# Editing a minibinder against a sigma-70 region 2 protein

An arginine stands out on one helix of this site, offering a positive charge beside a stretch of leucines and isoleucines. It belongs to an RNA polymerase sigma-70 region 2 domain-containing protein from Oceanobacillus. All structures and binding outcomes here are computed, not measured.

Target sequence: MREIRLCIIKQVKKGNRHAFKKLVQHYHQAVYRLCYILMGNKQMADDLAYDTFLHVYSHIHDYPLTNQKFSLWLYQLTIDLAQVQMDEEDFNEVSKCFLLEKCPEADIQGFLMHVSMKERLALILKSSNHLSIQEISEVLNTSKTETLTYLRQGREMLRDQLNQCSV

Starting binder: MSRRTERRLRRLERRVKDEDSFIDALAVLAGIYFALVGKGMSEEEARRIIRRALRRLRRELRRARR

This is the structural model for those sequences.
Amino acid sequence: MREIRLCIIKQVKKGNRHAFKKLVQHYHQAVYRLCYILMGNKQMADDLAYDTFLHVYSHIHDYPLTNQKFSLWLYQLTIDLAQVQMDEEDFNEVSKCFLLEKCPEADIQGFLMHVSMKERLALILKSSNHLSIQEISEVLNTSKTETLTYLRQGREMLRDQLNQCSV
Amino acid sequence: MSRRTERRLRRLERRVKDEDSFIDALAVLAGIYFALVGKGMSEEEARRIIRRALRRLRRELRRARR
Repeated sequence: MREIRLCIIKQVKKGNRHAFKKLVQHYHQAVYRLCYILMGNKQMADDLAYDTFLHVYSHIHDYPLTNQKFSLWLYQLTIDLAQVQMDEEDFNEVSKCFLLEKCPEADIQGFLMHVSMKERLALILKSSNHLSIQEISEVLNTSKTETLTYLRQGREMLRDQLNQCSV
Repeated sequence: MSRRTERRLRRLERRVKDEDSFIDALAVLAGIYFALVGKGMSEEEARRIIRRALRRLRRELRRARR
């Protein structure tokens, strides 16, 4: 996904509601994917996505135009809001999904919920948001080594889940 | 299902060459599920689309292992 044009960001800073609508349309899918990964269900993901863009509209003056891609600032904001809304224990817990009939094709999104939060975020940020290792590390506030470990462990867990269902 | 989503799924299938690319494709496929639901598709319909796509990815992996 490409970054939105800088002129649109500047117009949102000026309070232009049409520009804000364009910003939301541009980023909504990427933000929603993160919200679903963070919250674990559609209703809570919808609420977090709404709250995220509300905070964008209110705080976009705090976005420095030259230091960082807007998408990275936006993803950091999304994760920070989720952490504020969740107990620290829930945020760090490994979500477990029960496999219905031991069939992986029945619930691939559930396989992602079986890995830890940081592993899920790293996998999605890499595969769907197309972030580099360095960019993922910035969004997650982790070292490059930690990010590589999350990606490796997440991939290993997905492989193990699929092998269990190949009986 | 939109033509854009169909093209994404076909491109994903063509990328499957080995077990590592298959695992990468699973992460992409999960992201597609979340995007479909985020656009307003029911979770049940999105699951059906993803299940069919997963079966195709498994077939591509089996072909590549030969």

The 66-residue binder meets the target through its second and third helices. Each candidate is compared with the template, the best design so far. Edits always refer to binder residues.

## I23->V

I23->V ranks level with the template. On helix 2, valine rests against target R155, L158 and R159 just as isoleucine does, so the extra carbon seems dispensable. The template keeps I23.

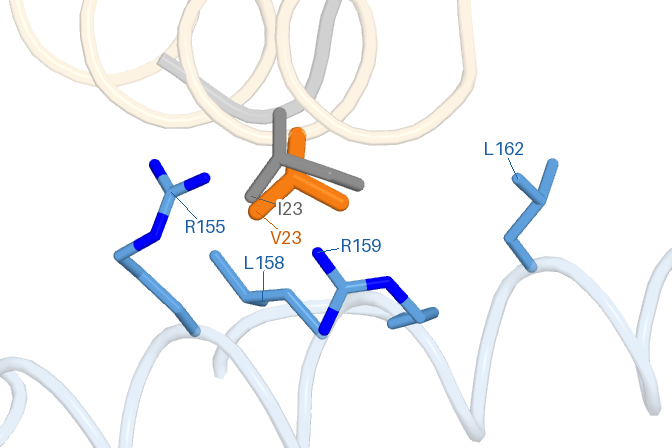
I23->V near target R155, L158 and R159, with the old side chain gray, the new one orange and target residues blue. Each close-up shows one of several predicted models, with close polar atoms joined by dashes; the text counts only contacts that most of the models share.

## F34->D and R51->Y

F34->D with R51->Y comes out behind in the prediction, without a reliable placement. Binder F34 on helix 2 normally lies among target R33, Y36, I37 and L112, while R51 on helix 3 meets target E105. Burying a carboxylate in place of the ring is plausibly costly, though neither edit is tested alone.

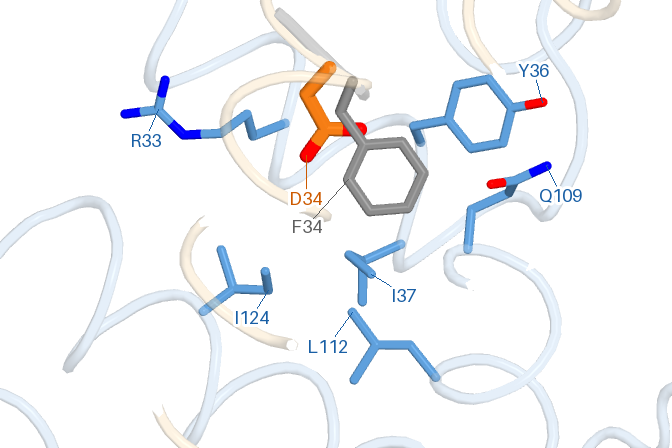
F34->D overlaid on the earlier pose, near target R33, Y36, I37 and L112.

## A30->V

A30->V ranks lower. Alanine touches target L112, and valine adds I108 and I124, but binder E19, L26 and V37 lose contacts. The branched side chain may disturb how helix 2 sits.

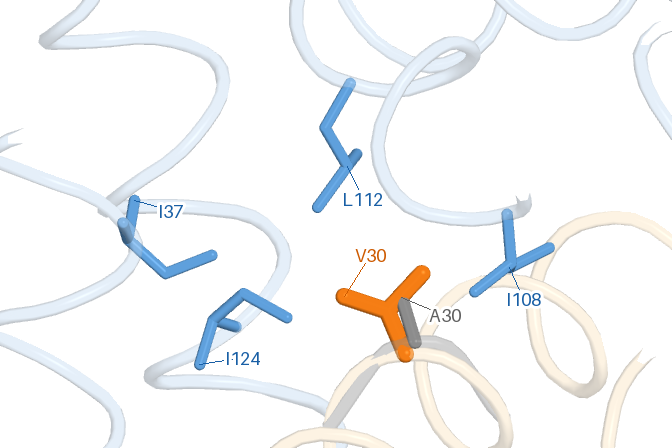
A30->V beside target I108, L112 and I124.

## F22->Q

F22->Q falls behind in the prediction. Both side chains touch target L162, and binder L26 and R58 even gain contacts. A polar amide is probably a poorer partner for leucine than a phenyl ring.

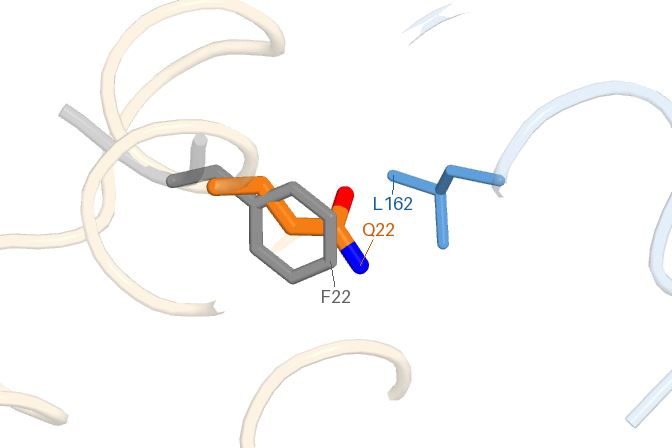
F22->Q beside target L162.

## D20->P

D20->P ranks far lower, and its position on the target becomes uncertain. The aspartate forms salt bridges with target R155 and R159, plus a backbone hydrogen bond to R155. Proline lacks both the charge and a backbone NH, and may also distort helix 2.

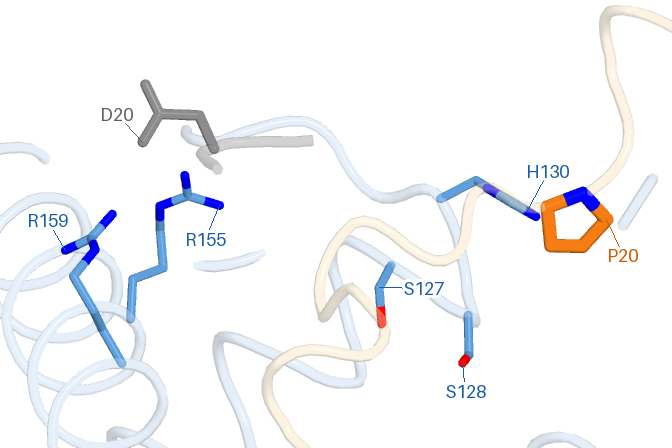
D20->P overlaid on the earlier pose, near target R155 and R159.

## A27->S

A27->S leaves the ranking essentially unchanged. Alanine grazes target L123, I124, S127 and S128, and serine adds only a faint touch on L158. A small hydroxyl seems tolerated, but is not carried forward.

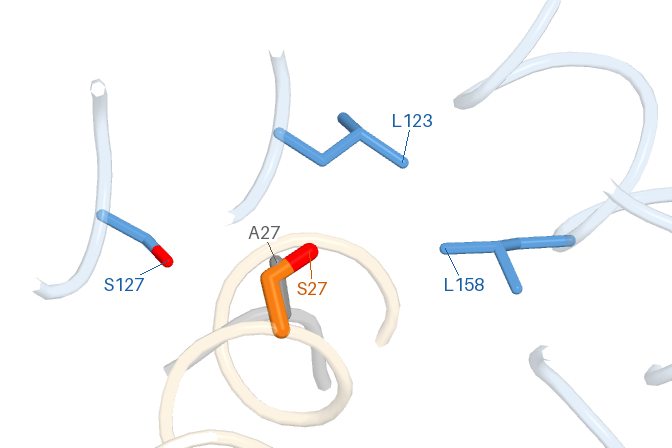
A27->S near target L123, S127 and L158.

## V28->N

V28->N ranks lower, with no dependable binding arrangement. Valine only brushes target S127 and S128, so the contacts do not explain the drop.

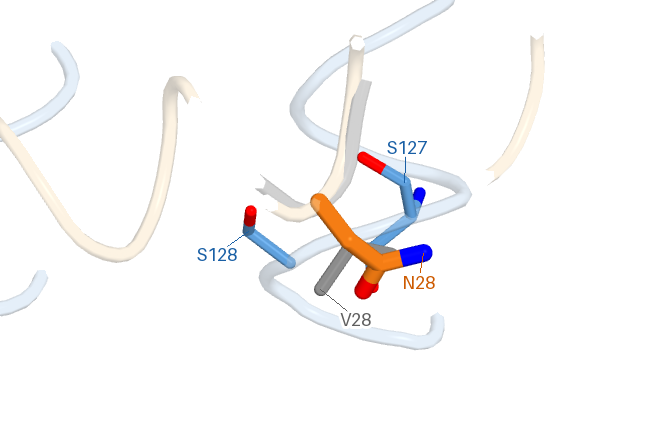
V28->N near target S127 and S128.

## I23->K and L54->V

Together, I23->K and L54->V come out far behind in the prediction, and placement is uncertain. Lysine would bring positive charge between target R155 and R159 and lose isoleucine's nonpolar fit against L158. That seems the likelier cause, since binder L54 only skims target P104, but the effects are not separated.

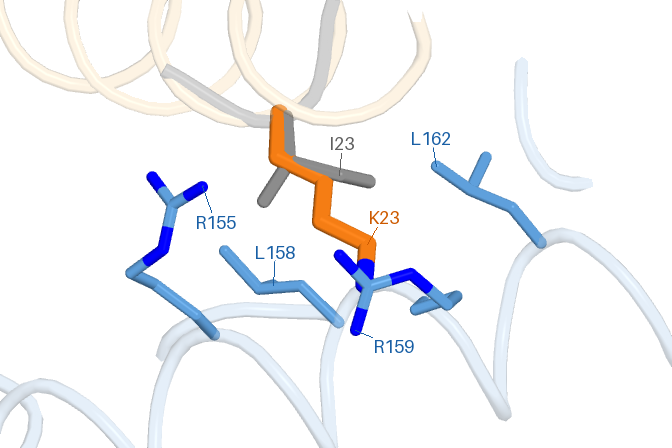
I23->K overlaid on the earlier pose, near target R155, L158 and R159.

## G38->I and R51->N

G38->I with R51->N comes out ahead in the prediction and becomes the template. Glycine hardly reaches target H28 and Y32, whereas isoleucine leans on Y32 and R33. On helix 3, asparagine trades arginine's contact with target E105 for one with D107 and a hydrogen bond to the I108 backbone.

Elsewhere, binder L26, A30 and L54 gain contacts while I23, F34 and V37 lose some. The shorter polar side chain may suit the target loop, but credit belongs to the pair.

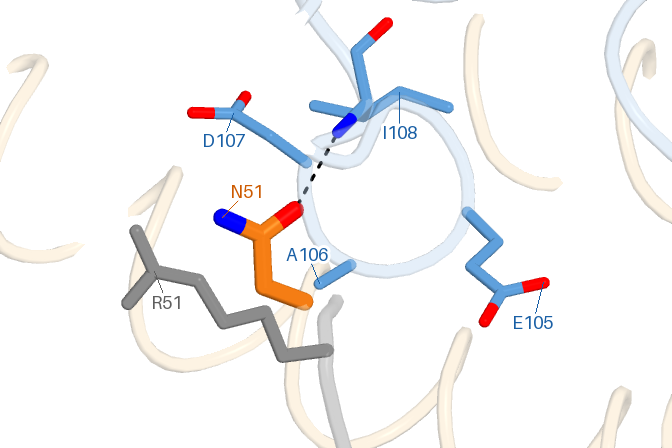
R51->N beside target E105, A106, D107 and I108.

## D20->E and I38->G

D20->E with I38->G ranks higher, and both edits carry forward. Glutamate keeps the salt bridges to target R155 and R159 and the backbone hydrogen bond. Restoring glycine gives up isoleucine's contacts, while binder F34 regains target R33 and V37 regains Y32; F34 loses L112.

The longer acid may reach the arginines more comfortably, or glycine may relieve crowding. Either way, a high-ranking design does not require I38.

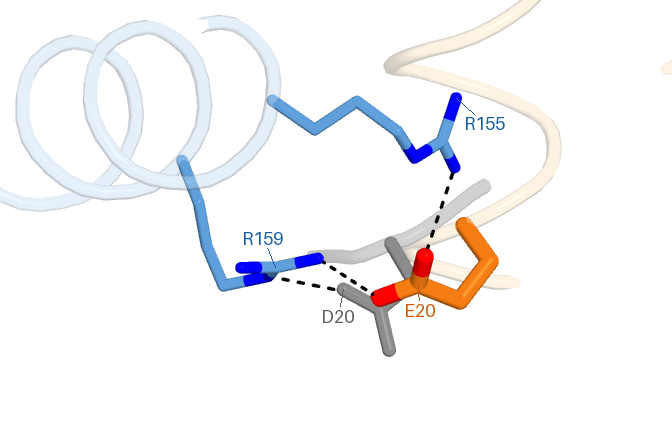
D20->E beside target R155 and R159.

## E20->M and G38->N

E20->M with G38->N drops far down the ranking and yields no trustworthy pose. Methionine cannot form salt bridges with target R155 and R159, and asparagine adds polar bulk near H28, Q29 and Y32. Losing the acid could explain this, as with proline, although N38 may contribute.

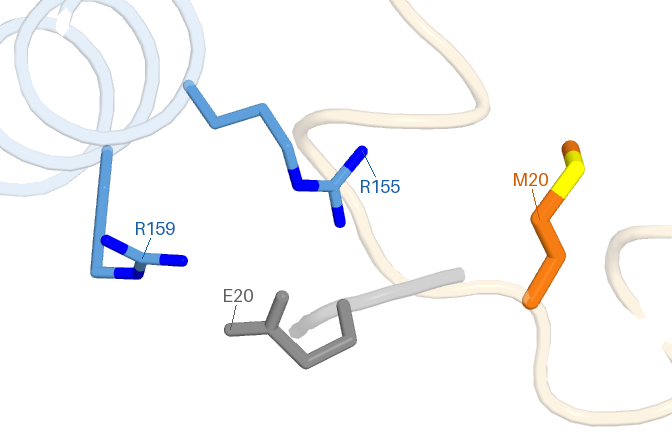
E20->M overlaid on the earlier pose, near target R155 and R159.

## G31->E and R58->I

G31->E with R58->I ranks far lower. On helix 2, glutamate gains a salt bridge to target R33 where glycine made only glancing contact. On helix 3, isoleucine keeps target F111 and adds L162, C165 and V167, but loses arginine's hydrogen bond to the E105 backbone.

Meanwhile, binder E20 loses its hydrogen bond to target R155 and its bridge to R159, and D24 loses its bridge to R155. The new contacts seem to come at the expense of more valuable ones.

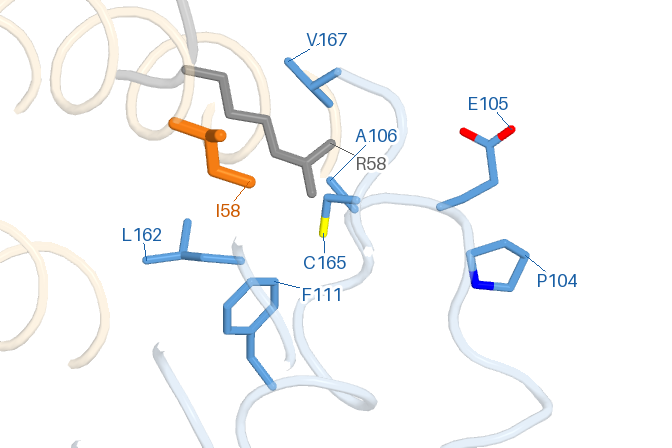
R58->I near target E105, F111, L162, C165 and V167.

## L26->W and L29->F

L26->W with L29->F roughly ties the template in the prediction. Tryptophan keeps target L158 but exchanges I108 and F111 for A106, D107, G110 and Q161, hydrogen bonding to the D107 backbone. Phenylalanine loses leucine's light touch on I108. Gains and losses apparently cancel, and both leucines stay.

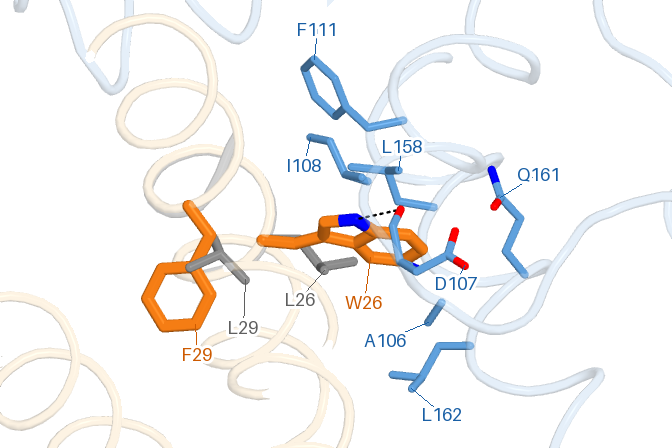
L26->W and L29->F near target D107, I108, F111 and L158.

## F22->Y

F22->Y ranks lower. The ring still meets target L162, and binder A27, Y33 and F34 gain contacts while L54 loses target D107. As with glutamine, added polarity may be unwelcome here.

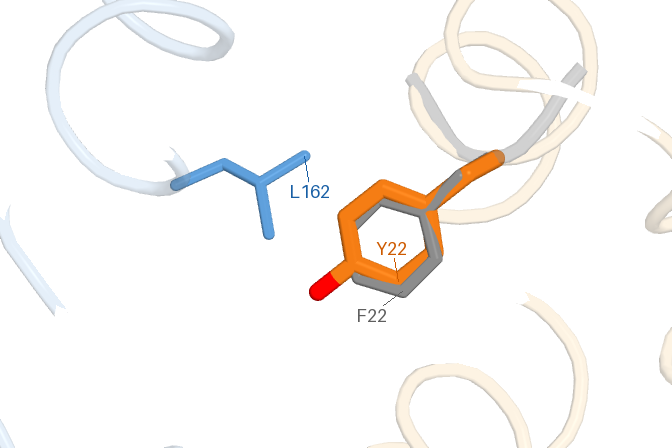
F22->Y beside target L162.

## Y33->Q

Y33->Q moves ahead in the prediction and becomes the template. Tyrosine on helix 2 hydrogen bonds to target Y36 and Q109, yet glutamine only brushes I108 and Q109. Binder F34 recovers target L112, while losing I124, and A30 and N51 also lose contacts. Removing the ring may let F34 settle better, though the contacts alone do not establish why this edit helps.

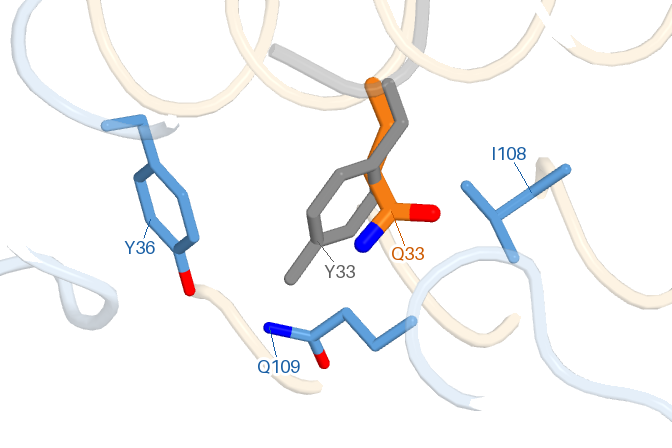
Y33->Q near target Y36, I108 and Q109.

## F22->Y with Q33 in place

F22->Y comes out behind in the prediction on this template too. Contact with target L162 persists and binder L26 gains I108, so no lost contact accounts for it. The repeat suggests that the hydroxyl itself is unfavorable.

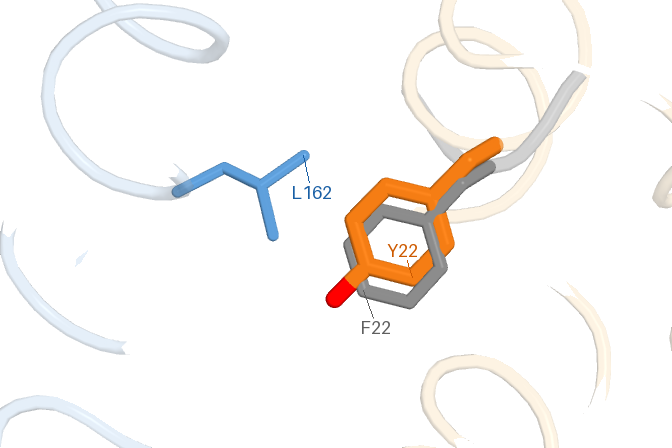
F22->Y next to target L162.

## F34->M and V37->E

F34->M with V37->E ranks far lower. Methionine keeps target R33, Y36 and I37 and adds Y32 and Q109, but loses L112. Glutamate hydrogen bonds to Q109, abandoning valine's contacts with Y32, Y36 and K42. Binder E43 also loses its hydrogen bond to target Y36. Together, the edits probably loosen the fit around that tyrosine.

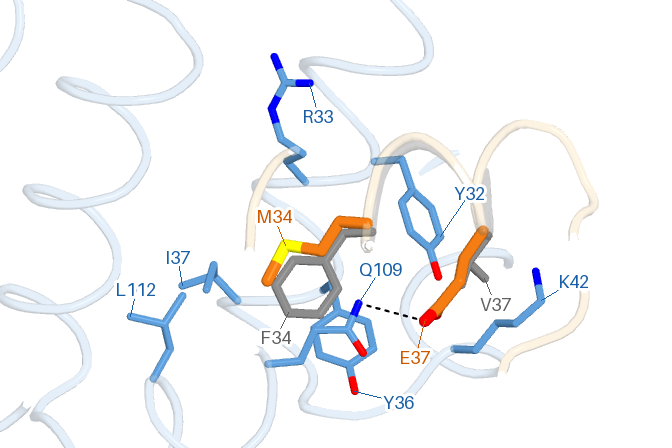
F34->M and V37->E near target Y32, Y36, K42, Q109 and L112.

## The resulting design

The best design carries D20->E, Y33->Q and R51->N, with position 38 back at glycine. It ranks far above the start, and its predicted interface is confident.

Final binder: MSRRTERRLRRLERRVKDEESFIDALAVLAGIQFALVGKGMSEEEARRIINRALRRLRRELRRARR

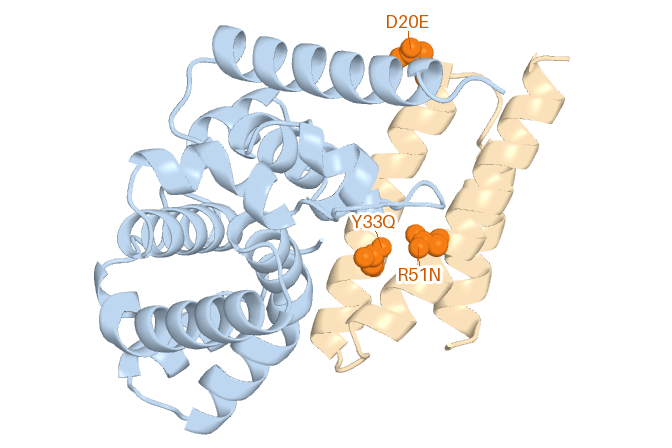
The final complex, with the target pale blue, the binder pale orange and side chains that differ from the start as orange spheres.

## What this target wants

The predictions favor acids facing target R155 and R159, supplied by binder E20 and D24. Beside them, they favor nonpolar side chains: isoleucine or valine at 23 against target L158, and phenylalanine at 22 against L162. Further along helix 2, binder F34 and V37 cover the patch around target Y32, Y36, I37 and L112. Alanine is preferred to valine at 30, and glutamine to tyrosine at 33.

On helix 3, the favored design places binder E43 at target Y36, with R47, N51 and R55 along the loop holding target E105 and D107. Of these, only position 51 is varied, and never alone.

The predictions disfavor polar replacements at 22, asparagine at 28 and loss of the acid at 20. Paired edits also caution against lysine at 23, replacing F34, and acids at 31 or 37. Extra contacts do not ensure better predicted binding, especially when they displace those at target R155 or Y36.